Q: What are the target and the starting design?

A: The target is a glycosyltransferase from Photobacterium leiognathi, possibly just one domain of it.

Target: MRKIELSVLISLYKGEKGLFLSDALSSIEVQTVQPDEVIIVHDGPLTEELYDTLNAWRCRLPIKDVILEKNVGLGFALNEGLKNANMT

Starting 94-residue minibinder: QRLLRVRAHIPPGRRRELLDPDDPRVEANRRALAEAIDRAERIAERRDAPLDLEIYIEPEDDEDDERLLRVRRQLYPRAPGRPRPPATVRLRRQ

Structure prediction before any mutation:
């Protein structure tokens, strides 16, 4: 039996709250099957609140950043994140 | 056997970009998301690995439930004779 490969994709933009991000990351951490990667798409520059939240979680989850210079919108950001989820 | 599971978390402040029929960005965003789903399915096929794609959007009211069902239908259009994508899109509410 082969191991389950799990990628989690989260798109963030500056309007997002740190509590939502923390809750989403916590819900991932408590699962029995841990993700091989947690792809965080920065859809444009984020707030210090979001950067602080991400940094607090980097040692607990395998975070991979995909940084977009400008906000491109939810669907486009998710598409960019998916391109990076399967680079193996 | 590998299972490729992709979980997309949609922030509350962004749900109108997918759900509000009067938002001029909705159609472009839905098309981009459909393209992202299609890409994930092609990768899963190439790896010979099942795909379990989950999209989590917290609805604010019953109208959002209906809008979410419409988004799901747009992501998987009913085209007779076309191969159906192997991925499953699940819309969840808390």

Every structure and outcome here is computed, not measured in a laboratory.

Q: How does the binder sit?

A: Its first strand pairs, backbone to backbone, with target E5, S7 and L9. In its first helix, R14 forms a salt bridge with target D43. Its second helix lies along target G75 to K83.

Q: Does A8G/L18V reduce the binder's affinity? Strand residue A8 grazes target L9 and L78, and first-helix L18 grazes target L74.

A: Yes, predicted affinity falls sharply, and no reliable pose emerges. Both side chains shrink, and glycine may loosen the strand, but their effects cannot be separated.

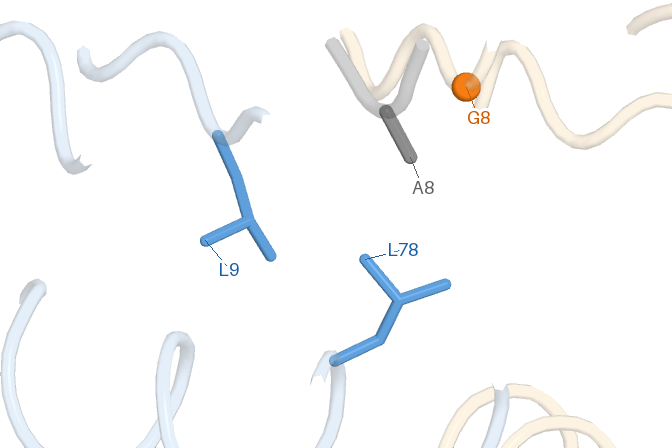
A8G overlaid on the earlier pose near target L9 and L78, with the old side chain gray, the new orange and target residues blue. Dashes in these pictures mark polar contacts in a single prediction; the text goes by what most predictions agree on, which may be fewer bonds.

Q: Where does V6A/L18H stand against the running best, still the starting design? Strand residue V6 rests on target L82, and L18 brushes target L74.

A: Far behind in predicted binding, with no dependable placement. Either substitution could remove useful hydrophobic packing.

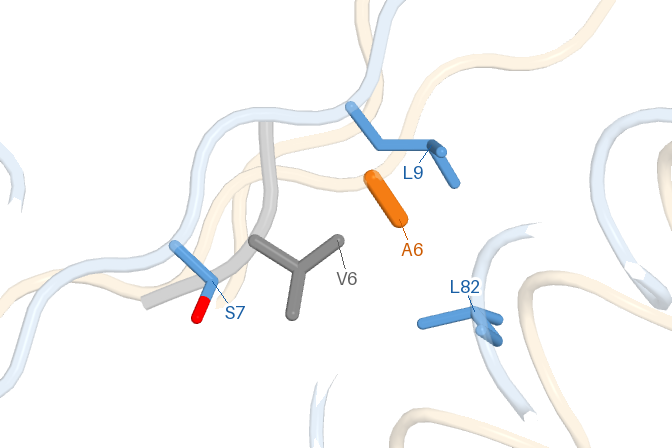
V6A overlaid on the earlier pose near target S7, L9 and L82.

Q: What does V6I/A8V do to affinity? These are the strand residues facing target L82, L9 and L78.

A: It raises predicted affinity and becomes the running best. I6 adds target M87, and V8 now packs against target L9 and L78. Both are larger, strand-friendly side chains that probably fill this hydrophobic surface better, though neither is tested alone.

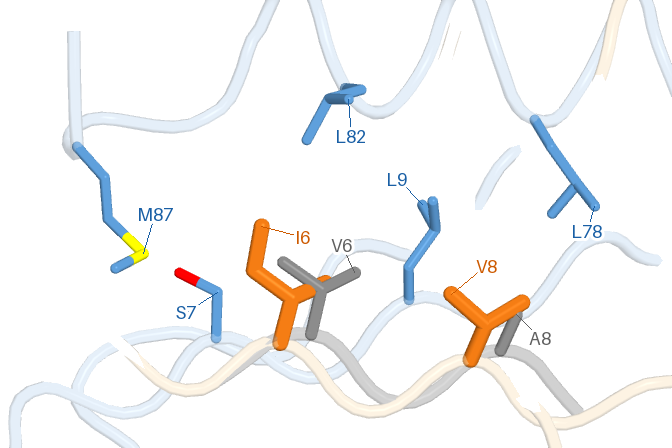
V6I/A8V with target L9, L78, L82 and M87.

Q: Does G13L/R39Q favor or disfavor binding? First-helix G13 makes backbone hydrogen bonds to target Y13 and E16. Second-helix R39 hydrogen-bonds to target N79 and lies against L82 and the like-charged K83.

A: It strongly disfavors predicted binding, leaving the pose uncertain. Leucine may crowd a close backbone approach, or glutamine may lose arginine's contacts.

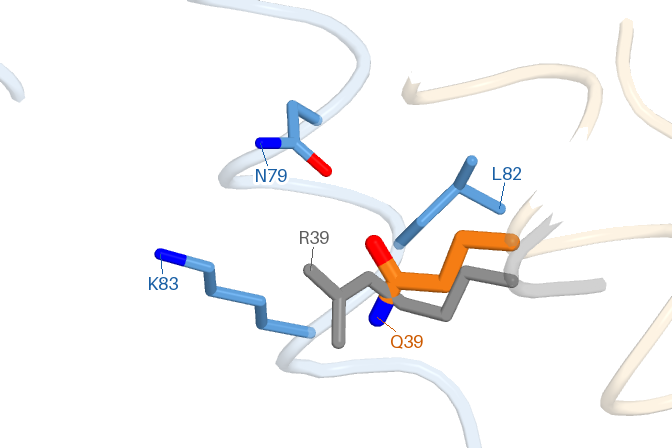
R39Q near target N79, L82 and K83.

Q: Does A32M reduce affinity? A32, in the second helix, sits on target G75 and F76.

A: No, predicted affinity holds, and the running best stays. Methionine also reaches target N79, apparently to little benefit.

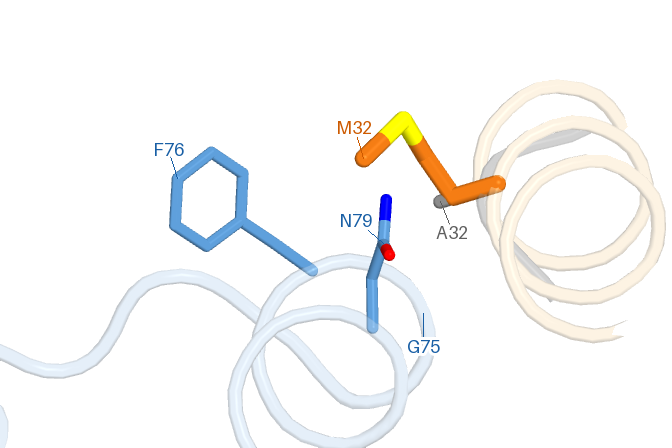
A32M with target G75, F76 and N79.

Q: Where does H9Y stand? H9 pairs with target L9 through its backbone and touches target I10.

A: Level with the running best in the predictions, so it is not kept. Tyrosine preserves those contacts and adds target V8 and I28, while binder R7 loses target L6. The changes may offset each other.

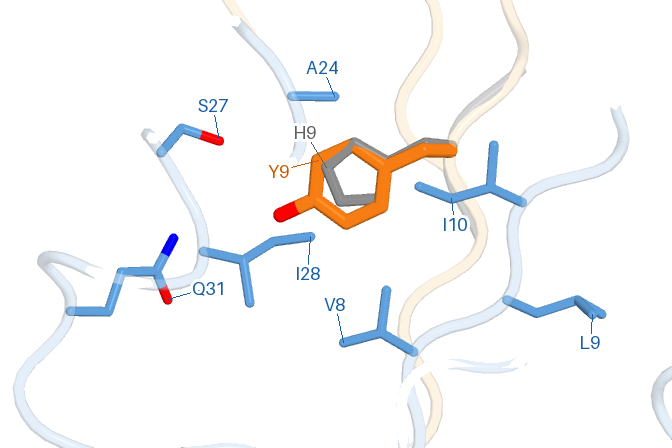
H9Y with target V8, L9, I10 and I28.

Q: What does R47K/R73A do to affinity? Second-helix R47 forms a salt bridge with target E5, and both packs against target M87 and hydrogen-bonds to its backbone. Third-helix R73 has no lasting target contact.

A: It lowers predicted affinity greatly, with no trustworthy pose. Lysine keeps the charge but may miss arginine's hydrogen bonding, or R73 may support the binder's fold.

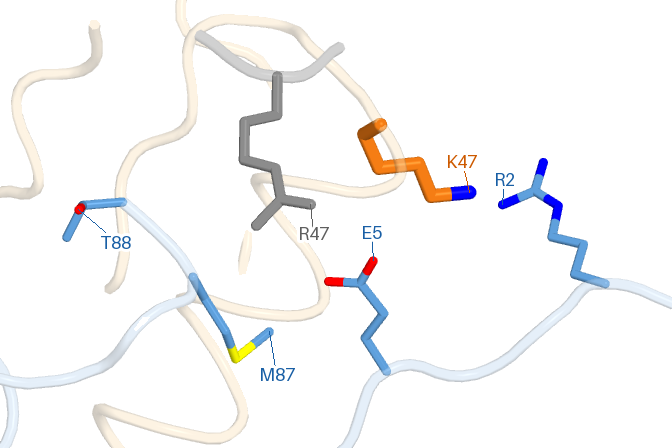
R47K overlaid on the earlier pose near target E5 and M87.

Q: Does R2I/I6F favor binding? Binder R2, just before the strand, forms a salt bridge with target E5, and I6 touches target L82 and M87.

A: It is predicted to be neutral and is set aside. I2 still touches target E5 without the salt bridge, while F6 keeps isoleucine's contacts and adds target S7. Both seem tolerated, unless a gain masks a loss.

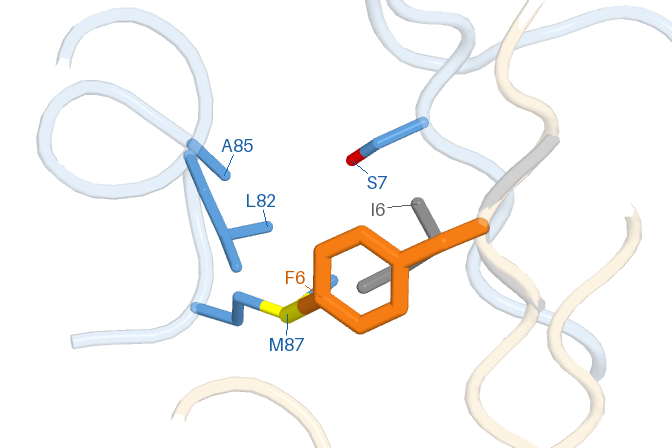
I6F with target S7, L82 and M87.

Q: Does L33Y/A36S reduce affinity? In the second helix, L33 skims target G75 and L78, and A36 meets target N79.

A: Yes, predicted affinity drops. Both new residues pack against target L78, but binder N29 loses its hydrogen bond to the target G75 backbone. That loss, or placing hydroxyl groups beside a leucine, may be the cost.

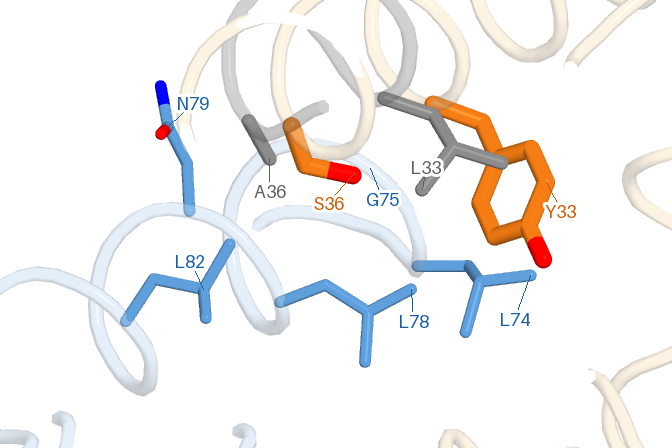
L33Y/A36S with target G75, L78 and N79.

Q: Where does A28L stand? Second-helix A28 only just reaches target F76.

A: Behind the running best in predicted binding. Leucine packs against target F76, while binder P11 loses target F20 and gains target I10. The extra bulk may shift the binder unfavorably.

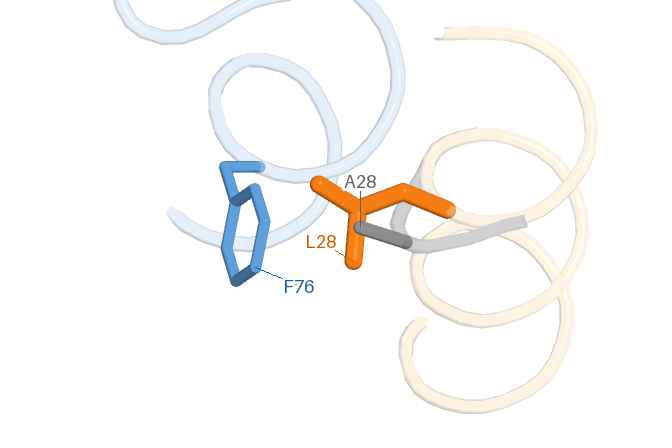
A28L with target F76.

Q: What does L4G do to affinity? Strand residue L4 lies against target E5 and M87.

A: It lowers predicted affinity. Glycine only grazes target I4 and E5. Binder Q1 loses its backbone pairing with target K3, and binder R2 its salt bridge, suggesting that the strand's end frays.

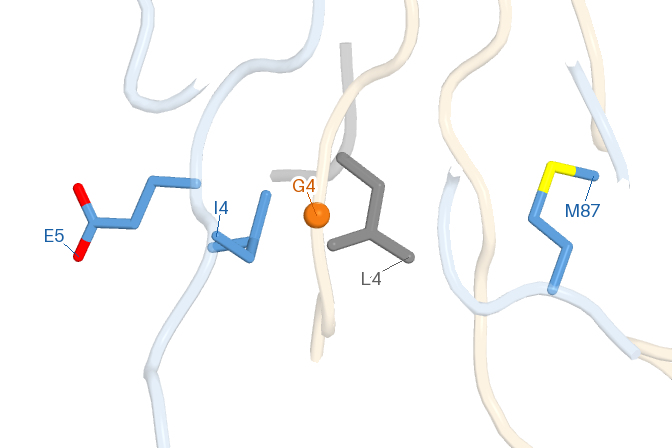
L4G with target I4, E5 and M87.

Q: Does R5S/H9I favor binding? Strand residue R5 touches target I4 and L6 and pairs with target E5 and S7. H9 pairs with target L9 and touches I10.

A: It favors predicted binding and becomes the running best. S5 keeps the pairing and the target L6 contact. I9 keeps its pairing and packs against target V8, I10, F20 and I28. Isoleucine plausibly suits that hydrophobic patch, but tyrosine reached much of it without a gain, and serine may contribute too.

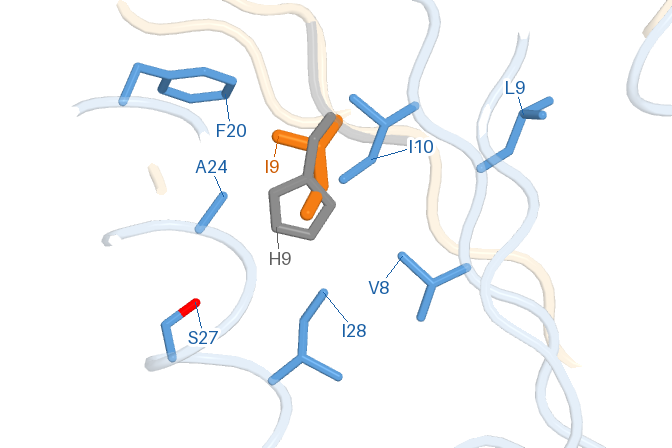
H9I with target V8, I10, F20 and I28.

Q: Does S5Y reduce affinity? S5 pairs with target E5 and S7 and touches target L6.

A: Yes, predicted affinity falls. Tyrosine makes the same contacts, so they do not explain the result.

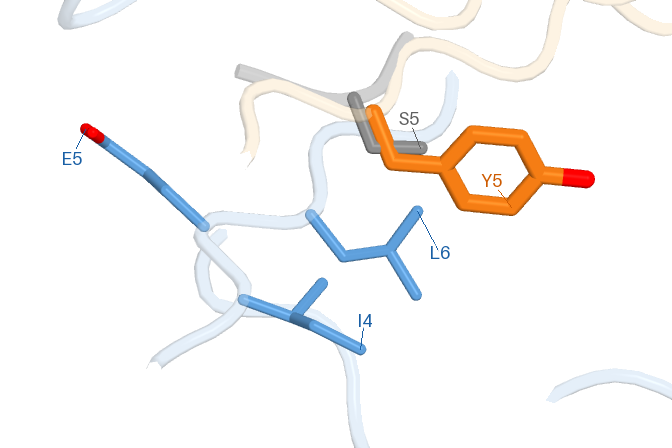
S5Y with target I4, E5 and L6.

Q: Where does A36L stand? A36 rests against target N79.

A: Ahead in predicted binding, making it the running best. Leucine spans target L78, N79 and L82. Binder I43 gains target L82 and T88, and A32 hydrogen-bonds to target N79, although I6 loses target L82. Leucine probably fills hydrophobic space between the helices that alanine and serine leave open.

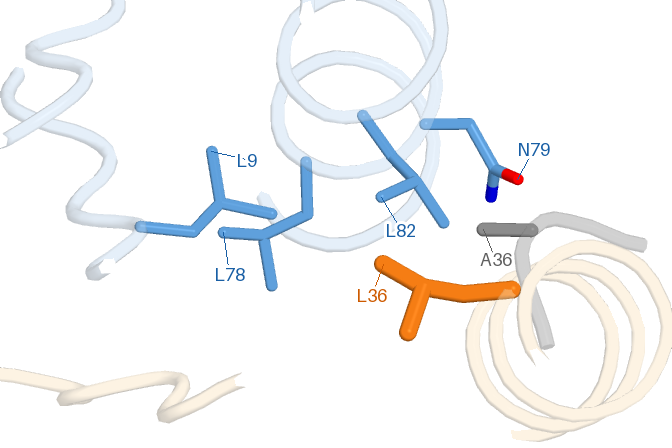
A36L with target L78, N79 and L82.

Q: What does E45D do to affinity? Second-helix E45 has no stable contact with the target.

A: Nothing meaningful in the predictions, so it is not kept. Aspartate retains the charge and also stays clear of the target.

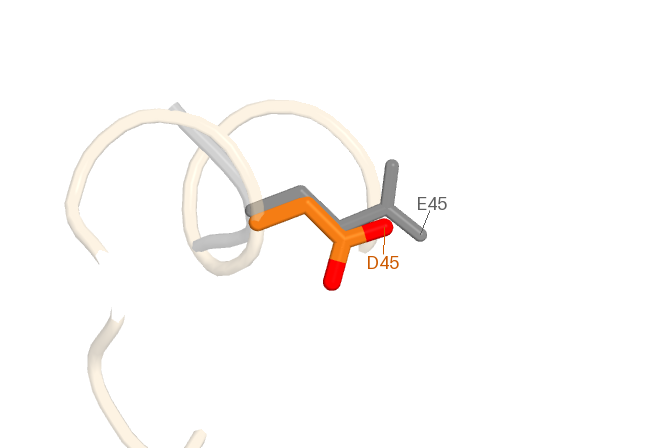
E45D, with no target residue close enough to be drawn.

Q: Does R47H favor binding? R47 forms a salt bridge with target E5 and a hydrogen bond to the target M87 backbone.

A: It is predicted to be neutral, and the running best stays. Histidine keeps the hydrogen bond but loses the salt bridge, while binder Q1 regains its pairing with target K3. The bridge seems dispensable here, so its loss alone is unlikely to explain R47K/R73A.

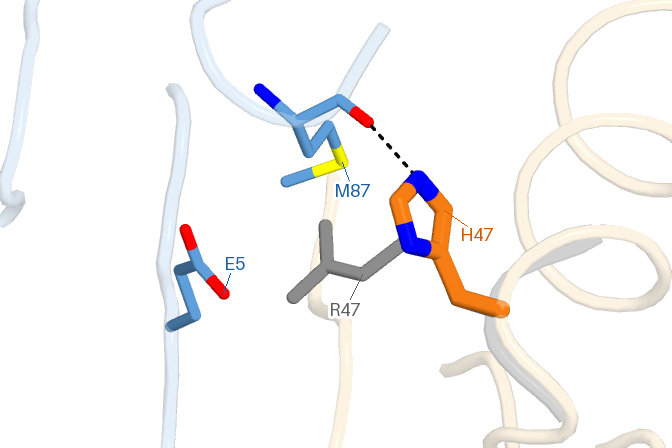
R47H with target E5 and M87.

Q: Which design is best overall?

A: The one carrying R5S/V6I/A8V/H9I/A36L. It is predicted to bind far better than the start, with a confidently modelled interface.

Its sequence: QRLLSIRVIIPPGRRRELLDPDDPRVEANRRALAELIDRAERIAERRDAPLDLEIYIEPEDDEDDERLLRVRRQLYPRAPGRPRPPATVRLRRQ

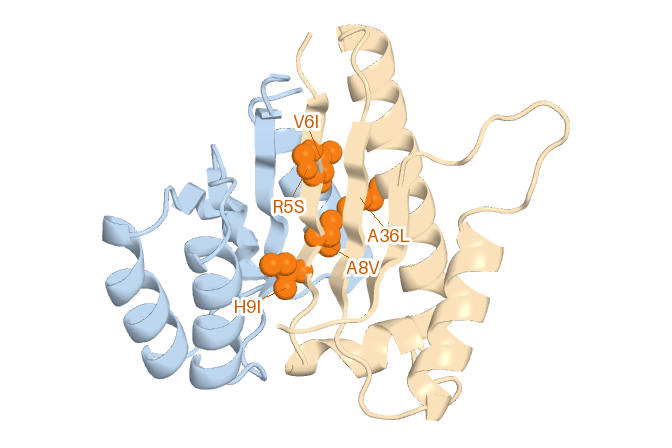
The final complex, with the target pale blue, the binder pale orange and side chains that differ from the start as orange spheres.

Q: What does this target want from a binder?

A: The predictions favor a strand paired along target K3 to L9, with branched hydrophobic residues at binder positions 6, 8 and 9, facing target M87, L78 and I10 respectively. Those gains come from paired substitutions. The clearest single gain is leucine at 36, against target L78 and L82. Binder L4 is worth keeping, while G13, R14 and R39 supply hydrogen bonds, though none is tested alone.

The predictions disfavor glycine at 4, tyrosine at 5 and leucine at 28. Paired substitutions also caution against shrinking 6 or 8, replacing L18 or enlarging G13. Extra contact alone, as with methionine at 32, brings no predicted gain.